Swaps in a minibinder against a Planctopirus phage head-tail joining protein

The target was a phage head-tail joining protein domain-containing protein from Planctopirus, or possibly one domain of it.

Target sequence: MDMSDSISAALHTMKLINGATVIYRRGNQSVELVGVRGQSKQRGYNADGLEITWQSHEWTFHSDELELAGTVITPTRGDTIEETIDGQLRVYAVTHLNPAQQPYEWEDFRGLVTRIHNVLQSVT

Starting minibinder: MSFNEKKEGFANLPKPKSKKEGMERYIAFVIMMERHIDYHDDPEGENKEIVKKMKKKIEKEIREEFGQ

Co-folded model of the target and the binder:
């Protein structure tokens, strides 16, 4: 059993403990998913060459469940993730950590688990 | 989710039925719990020590129940 299969299967356990039902939306298309929210510490360098750190807010899904209109997609800017908690709608915007990078990473080398960078955009 | 809520979530999982299931739980534990302690101050190392102990317990259960 390779590590990608193990990471994908581990996400089922993570969903049992910390899963949330959300709606992933791109324009007029959407899909209901169970995802795991989280944070990761990111490291980079500023213009002076100094190391900086920051937190990335993240939603994690099985990659093959990111499906809109019958097609598995990869996250892009403009997509949103919606969560309702205690009657309040939380909308998270899919975002790039920097302009040169895509707004997601794979947890595993085969891309079975997608970790999406995002920011809380609104609460209504 | 608080550290304690995640800790209790793992403690309440049914006993793994196979070495594969035990390993999946171990990987999920590492991802969820070790990332959590990266975000929060732990000045006396209390949460880090709890994670270390639970990790060893999971490893021991896999080894003793299913072999190496």
């Amino acid at each position: 059993m390779d590590m990608s299969d193990s990471i994908s299967a581990a996400l089922h356990t993570m969903k049992l403990i910390n899963g949330a039902t959300v709606i992933y939306r791109r324009g007029n298309q959407s899909v209901e998913l169970v995802g795991v929210r989280g944070q990761s510490k990111q490291r980079g360098y500023n213009a002076d060459g100094l190391e900086i750190t920051w937190q990335s807010h993240e939603w994690t899904f099985h990659s093959d469940e990111l499906e809109l209109a019958g097609t598995v997609i990869t996250p892009t800017r403009g997509d949103t993730i919606e969560e309702t908690i205690d009657g309040q709608l939380r909308v998270y915007a899919v975002t790039h950590l920097n302009p040169a990078q895509q707004p997601y990473e794979w947890e595993d080398f085969r891309g079975l688990v997608t970790r999406i960078h995002n920011v809380l955009q609104s609460v209504t | 989710m608080s550290f304690n809520e995640k800790k209790e979530g793992f403690a309440n999982l049914p006993k793994p039925k196979s070495k594969k299931e035990g390993m999946e739980r171990y990987i999920a534990f590492v991802i969820m719990m070790e990332r959590h302690i990266d975000y929060h101050d732990d000045p006396e190392g209390e949460n880090k020590e709890i994670v270390k102990k639970m990790k060893k317990k999971i490893e021991k259960e896999i080894r003793e129940e299913f072999g190496q």

All structures and outcomes here were predicted by computer, not measured.

Trial 1 made the binder swaps F10→L and E24→P, and computed binding went down. In the starting design, F10 in the binder's first helix rested against target I17, and E24 in its second helix against target A9. The variant could not be placed on the target with confidence. Proline lacks the backbone NH that a helix uses for hydrogen bonding, so it may have distorted the second helix, though the smaller side chain at position 10 could also have contributed. The starting design remained the current lead.

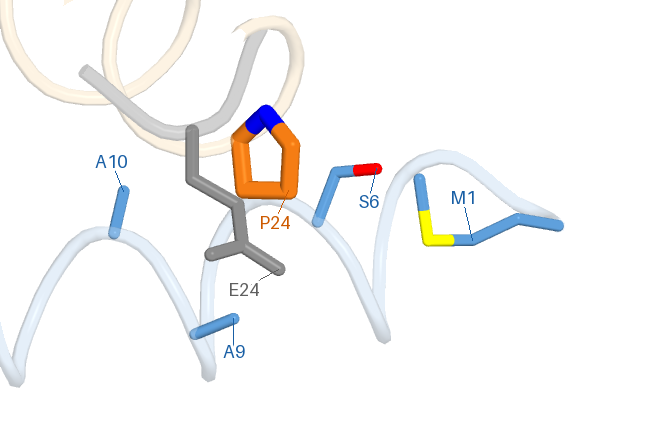
E24→P, with the variant laid onto the earlier design's pose, showing the old side chain in gray, the new one in orange, and target M1, S6, A9 and A10 in blue. Only one of the repeated predictions is pictured each time, with dashes for its possible hydrogen bonds; the text counts only contacts that most of the models share.

Trial 2, K6→L alone, came out ahead in the prediction. The lysine, in the first helix, had only grazed target I17 and N18, and the leucine only grazed I17. Elsewhere, binder L13 gained contact with target L16, binder I62 with target M3, and binder F66 with target M1, while binder Y39 lost contact with target S40. Leucine favors helices and is compatible with a nonpolar neighbor, so it may have helped by adjusting how the binder sat. This variant became the current lead.

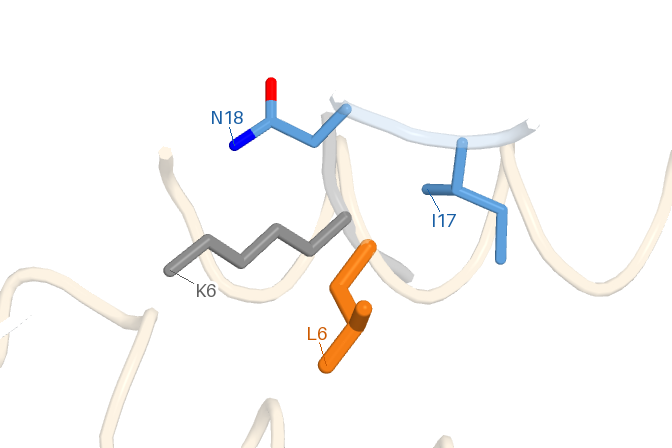
K6→L beside target I17 and N18.

Trial 3 combined K20→R, E24→A, I27→D and F66→A, which was predicted to diminish binding sharply. Binder K20 and F66 had both leaned on target M1, while binder E24 and I27 lay against target A9 and A10, respectively. No reliable arrangement of the complex emerged afterward. Aspartate at position 27 was a plausible culprit, since burying a charge against an alanine is costly, but the four swaps were not separated. None was kept.

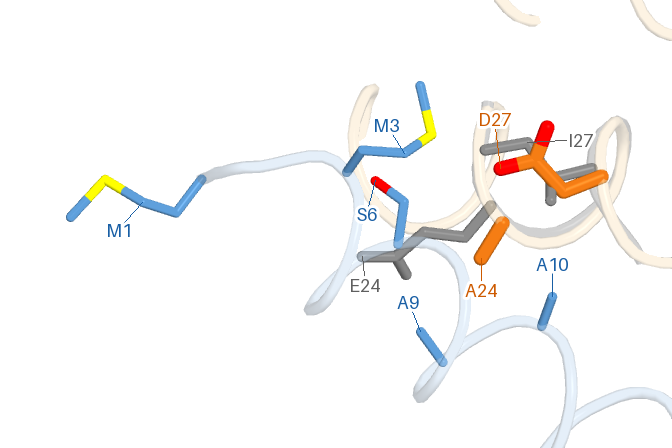
E24→A and I27→D with target M1, M3, S6, A9 and A10.

In trial 4, M1→L, A28→N, H36→M and I37→L together underperformed badly in silico. In the current lead, binder M1 touched target N18, and binder A28 sat against target A10 and T13. Binder H36 contacted target M14, V36 and G38 and hydrogen-bonded to the backbone of target R37, while binder I37 made a backbone hydrogen bond to target Q39. The variant's position was too uncertain to give new contacts. Asparagine may have been too large and polar for the alanine's space, and a methionine side chain could not be expected to replace the histidine's hydrogen bond. The set was dropped.

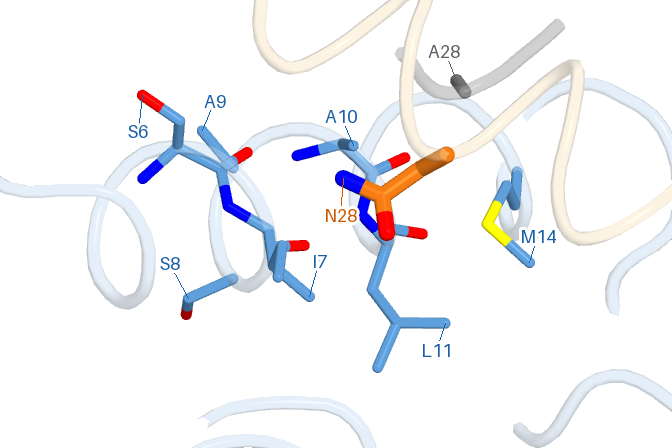
A28→N, with the variant laid onto the earlier design's pose, near target S6 through L11 and M14.

Trial 5 paired I31→V with R35→M, and computed binding fell steeply. Both positions lay in the second helix, where I31 had pressed on target M14. Binder R35 had formed a salt bridge with target E107, made backbone hydrogen bonds with target Q39, and lain against target R115 despite their shared positive charge. The variant had no dependable placement. Methionine cannot form a salt bridge, and valine offers one carbon less than isoleucine for nonpolar contact, so either loss could have mattered. The current lead stood.

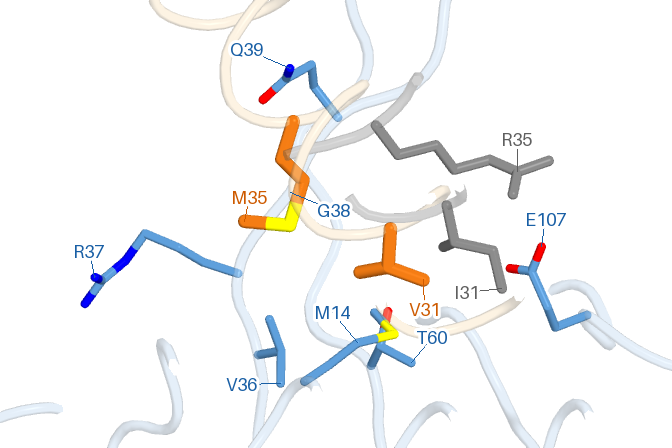
R35→M and I31→V, with the variant laid onto the earlier design's pose, among target residues including M14, Q39 and E107.

Trial 6 introduced S2→T and E34→D, making the design more likely to bind, by the model. Neither position, one in the opening loop and one in the second helix, held a lasting contact with the target before or after. Binder I27 gained contact with target S6, and binder R35 now nestled against target Q39 and S40. Meanwhile, binder I62 and F66 in the third helix let go of target M3 and M1. Any benefit therefore seemed indirect, perhaps a better seating of the second helix. Both swaps were carried forward.

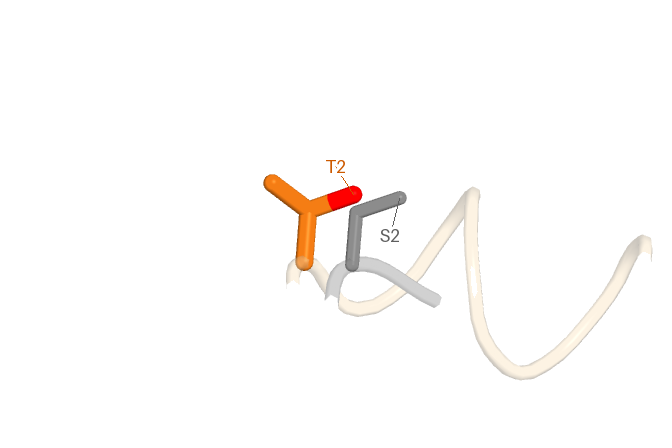
S2→T, with no target residue close enough to be drawn.

Trial 7, M1→I with R25→E, came out far behind in the prediction. Binder M1 had rested on target N18, while R25 in the second helix only brushed target T13. The model could not settle on a complex for the variant. Isoleucine is stiffer than methionine, and the charge reversal might have disturbed the binder's own fold, but these modest contacts did not explain so large a drop. Both swaps were discarded.

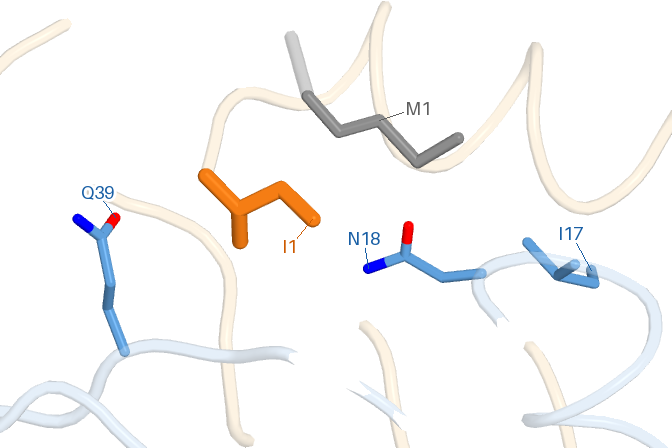
M1→I, with the variant laid onto the earlier design's pose, near target I17, N18 and Q39.

Trial 8 tested P43→K and K52→E, and the pair was predicted to boost binding. Binder P43, in the loop after the second helix, had no consistent target contact, and the lysine replacing it sat near target R43, a pairing of like charges that would ordinarily be unfavorable. Position 52 in the third helix stayed out of the interface. However, binder D41 gained a salt bridge with target K41. Removing the rigid proline may have let the loop make that bridge, though neither swap was tested alone. Both entered the current lead.

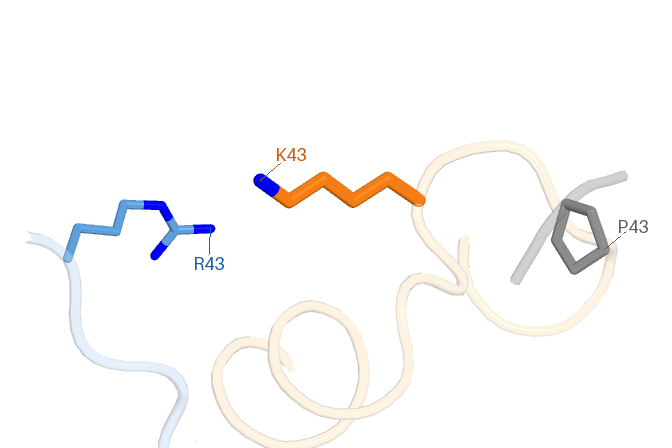
P43→K near target R43, with the old binder laid onto the new pose.

With R25→Q, H40→Y, K48→A and E49→K, trial 9 outperformed the current lead in silico. Glutamine at position 25 skimmed target T13, as the arginine had. Tyrosine at position 40, late in the second helix, lightly touched target Q39, where the histidine had made no regular contact. Positions 48 and 49 in the third helix did not engage the target in either form. The contacts changed too little to explain the gain or to credit one swap. All four were retained.

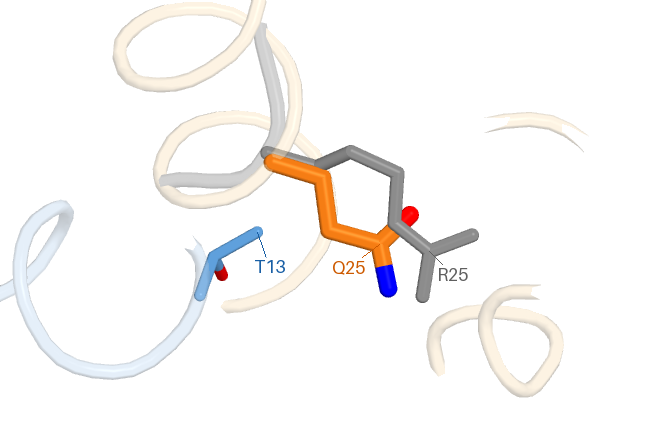
R25→Q next to target T13.

Trial 10 brought in M1→Q, V30→T, M32→I and I50→E, and computed binding went down by a large margin. Binder Q1 hydrogen-bonded to target N18, which the methionine had simply lain against, and binder I32 still met target M14 and I17, as M32 had. Positions 30 and 50 stayed clear of the target, but binder A28 lost its contact with target A10. Making two nonpolar helix residues polar or charged may have loosened the binder's core, and the branched isoleucine may have fitted less well. The new hydrogen bond was evidently not enough to compensate, and the set was rejected.

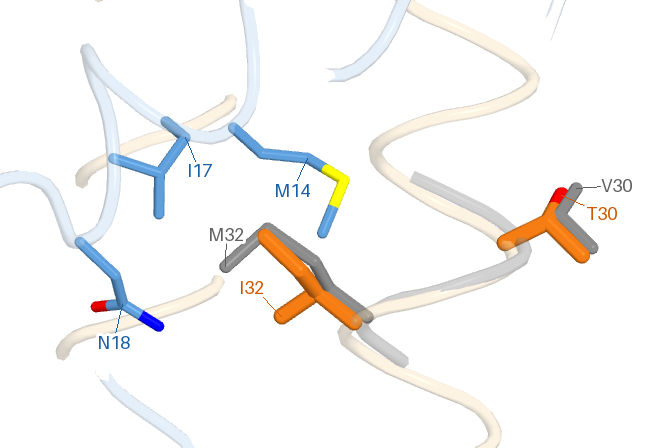
M32→I and V30→T with target M14, I17 and N18.

Trial 11 made F10→L by itself, leaving the design much less likely to bind, by the model. Leucine still lay against target I17, as phenylalanine had, so the mere presence of that contact did not account for the result. The larger, flat ring probably filled the space between the first helix and the target more completely, or supported the binder's own packing. This suggested that proline need not have been the only problem in trial 1. F10 stayed.

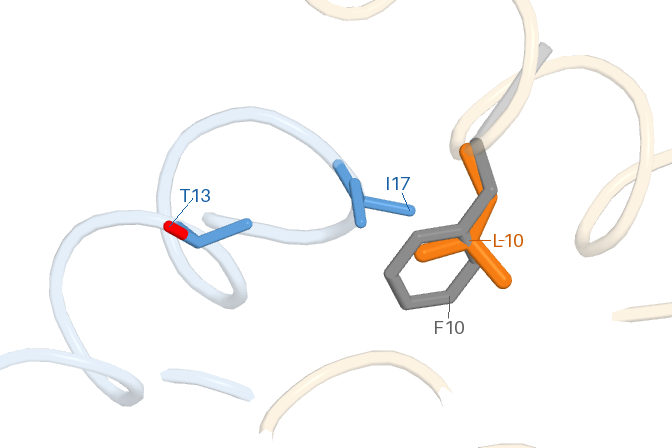
F10→L beside target T13 and I17.

In trial 12, Y39→R and D41→M were predicted to diminish binding greatly. Binder Y39 had spread across target Q39, S40 and Q55 and hydrogen-bonded to Q55, while binder D41 held the salt bridge with target K41. No trustworthy pose was found for the variant. Arginine removed the aromatic ring and added positive charge near a target strand already carrying K41 and R43, and methionine removed a complementary negative charge. Either could have been responsible, and neither was adopted.

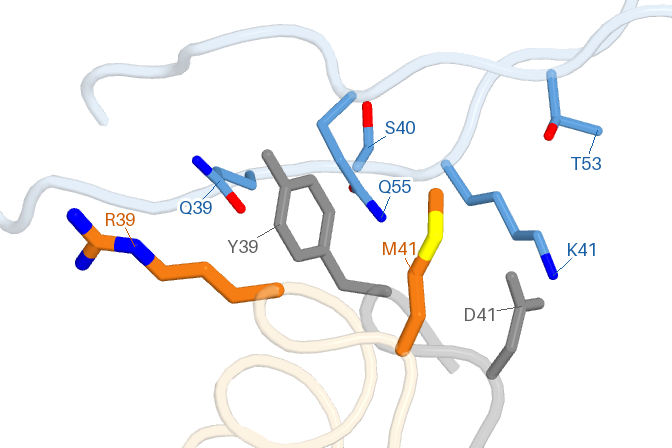
Y39→R and D41→M with target Q39, S40, K41, T53 and Q55.

Trial 13, the single swap F10→H, underperformed heavily in silico. Histidine kept the contact that phenylalanine had made with target I17, but its ring is smaller and more polar. Taken with the leucine result, this implied that neither nonpolar character nor a ring was sufficient alone, and that the position favored the size and hydrophobicity of phenylalanine. The current lead was unchanged.

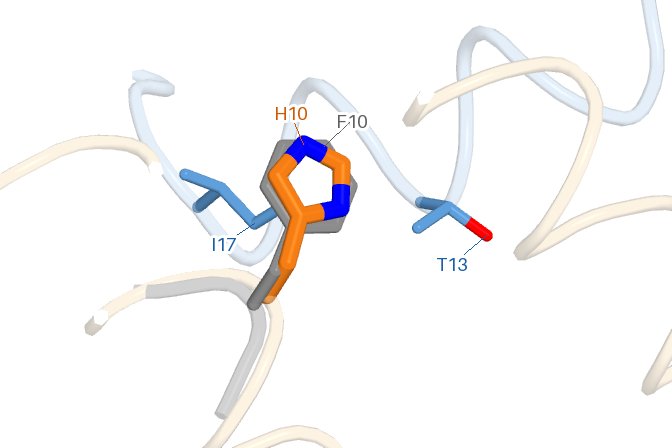
F10→H beside target T13 and I17.

Trial 14 combined D38→E with K49→E and came out behind in the prediction. Binder D38, in the second helix, had made a backbone hydrogen bond to target K41 and a salt bridge with target R43. Glutamate carried the same charge, yet made only glancing contact with both, which suggested that its extra length spoiled the geometry. Position 49 remained away from the target, although an effect of its charge reversal could not be excluded. Neither swap was kept.

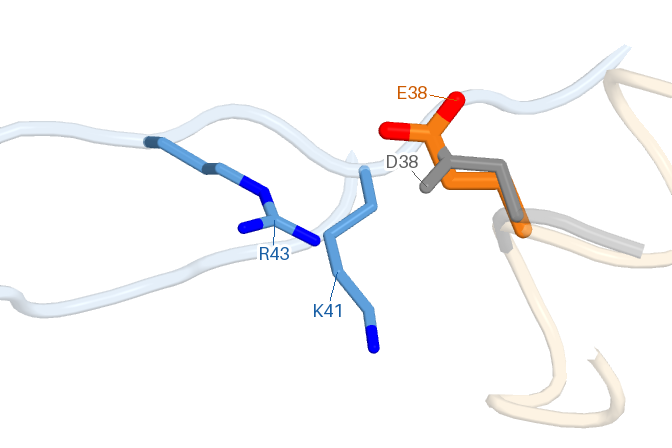
D38→E with target K41 and R43.

Trial 15 tried F10→Y and E24→K, and computed binding dropped sharply. Binder F10 had contacted target I17, and binder E24 target A9, but the variant could not be positioned reliably. Tyrosine adds a polar hydroxyl to the ring, and a poor fit would agree with the other replacements of F10. The charge reversal at position 24 could also have contributed, since that position was never changed alone. Both swaps were set aside.

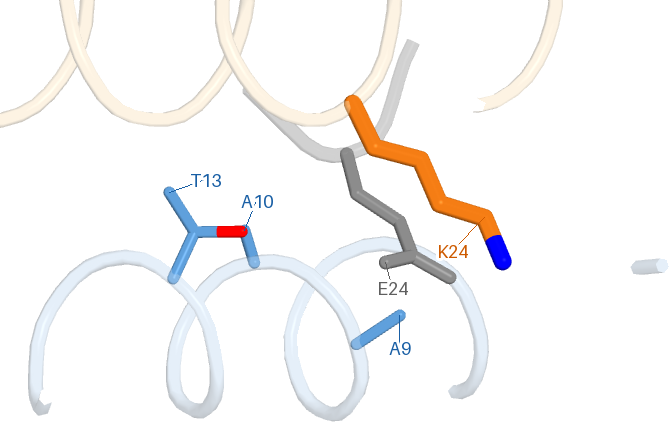
E24→K near target A9, A10 and T13.

Trial 16 made L13→F and K43→W, which came out far behind in the prediction. In the loop after the first helix, phenylalanine touched target T13, L16 and I17, just as leucine had. Tryptophan at binder position 43 removed the like-charge pairing with target R43 but found no stable contact of its own. Binder A28 gained contact with target M14, while binder M32 lost target I17. The bulkier residue at position 13 may have shifted the nonpolar packing, though the tryptophan could not be cleared of blame. Neither was carried forward.

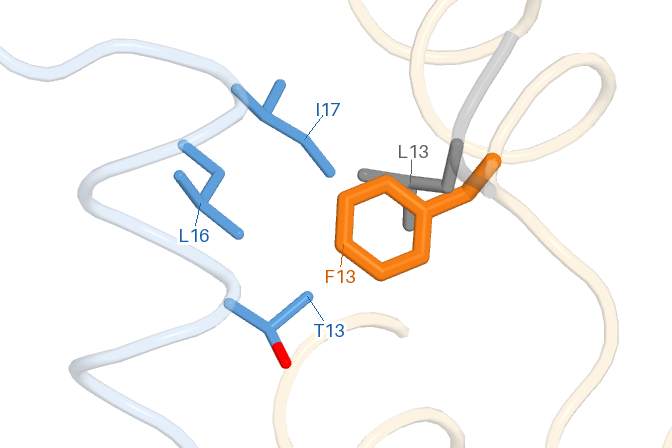
L13→F against target T13, L16 and I17.

The best design overall was the one from trial 9, which came out far ahead of the starting design in the prediction. It carried S2→T, K6→L, R25→Q, E34→D, H40→Y, P43→K, K48→A, E49→K and K52→E.

Final minibinder: MTFNELKEGFANLPKPKSKKEGMEQYIAFVIMMDRHIDYYDDKEGENAKIVEKMKKKIEKEIREEFGQ

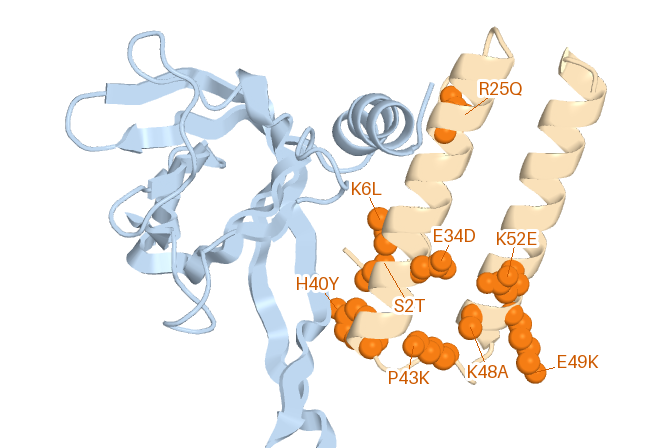
The whole final complex, with the target in pale blue, the binder in pale orange, and side chains that differ from the start as orange spheres.

The predictions favored a binder that covered the target's helix from S6 to I17 with closely fitting, mostly nonpolar side chains. Binder F10, L13 and M32 gathered around target I17, binder I31 and M32 met target M14, and binder I27 and the small A28 lay against target A10. The firmest preference was for phenylalanine at position 10, where leucine and histidine each greatly lowered predicted binding. The other preferences on this face were inferred from contacts and grouped swaps.

Along the target's strands and the nearby loop, the predictions favored matched polar chemistry: arginine at binder position 35 for target E107, tyrosine at 39 for target Q39, S40 and Q55, and aspartates at 38 and 41 for target R43 and K41, respectively. The computed gains came from swaps at the rim of the interface or outside it, with these central residues left in place. The predictions argued against sets of swaps that resized the nonpolar contact residues, put polar groups in their place or in the binder's likely core, introduced proline into the second helix, or removed or lengthened a salt-bridging side chain.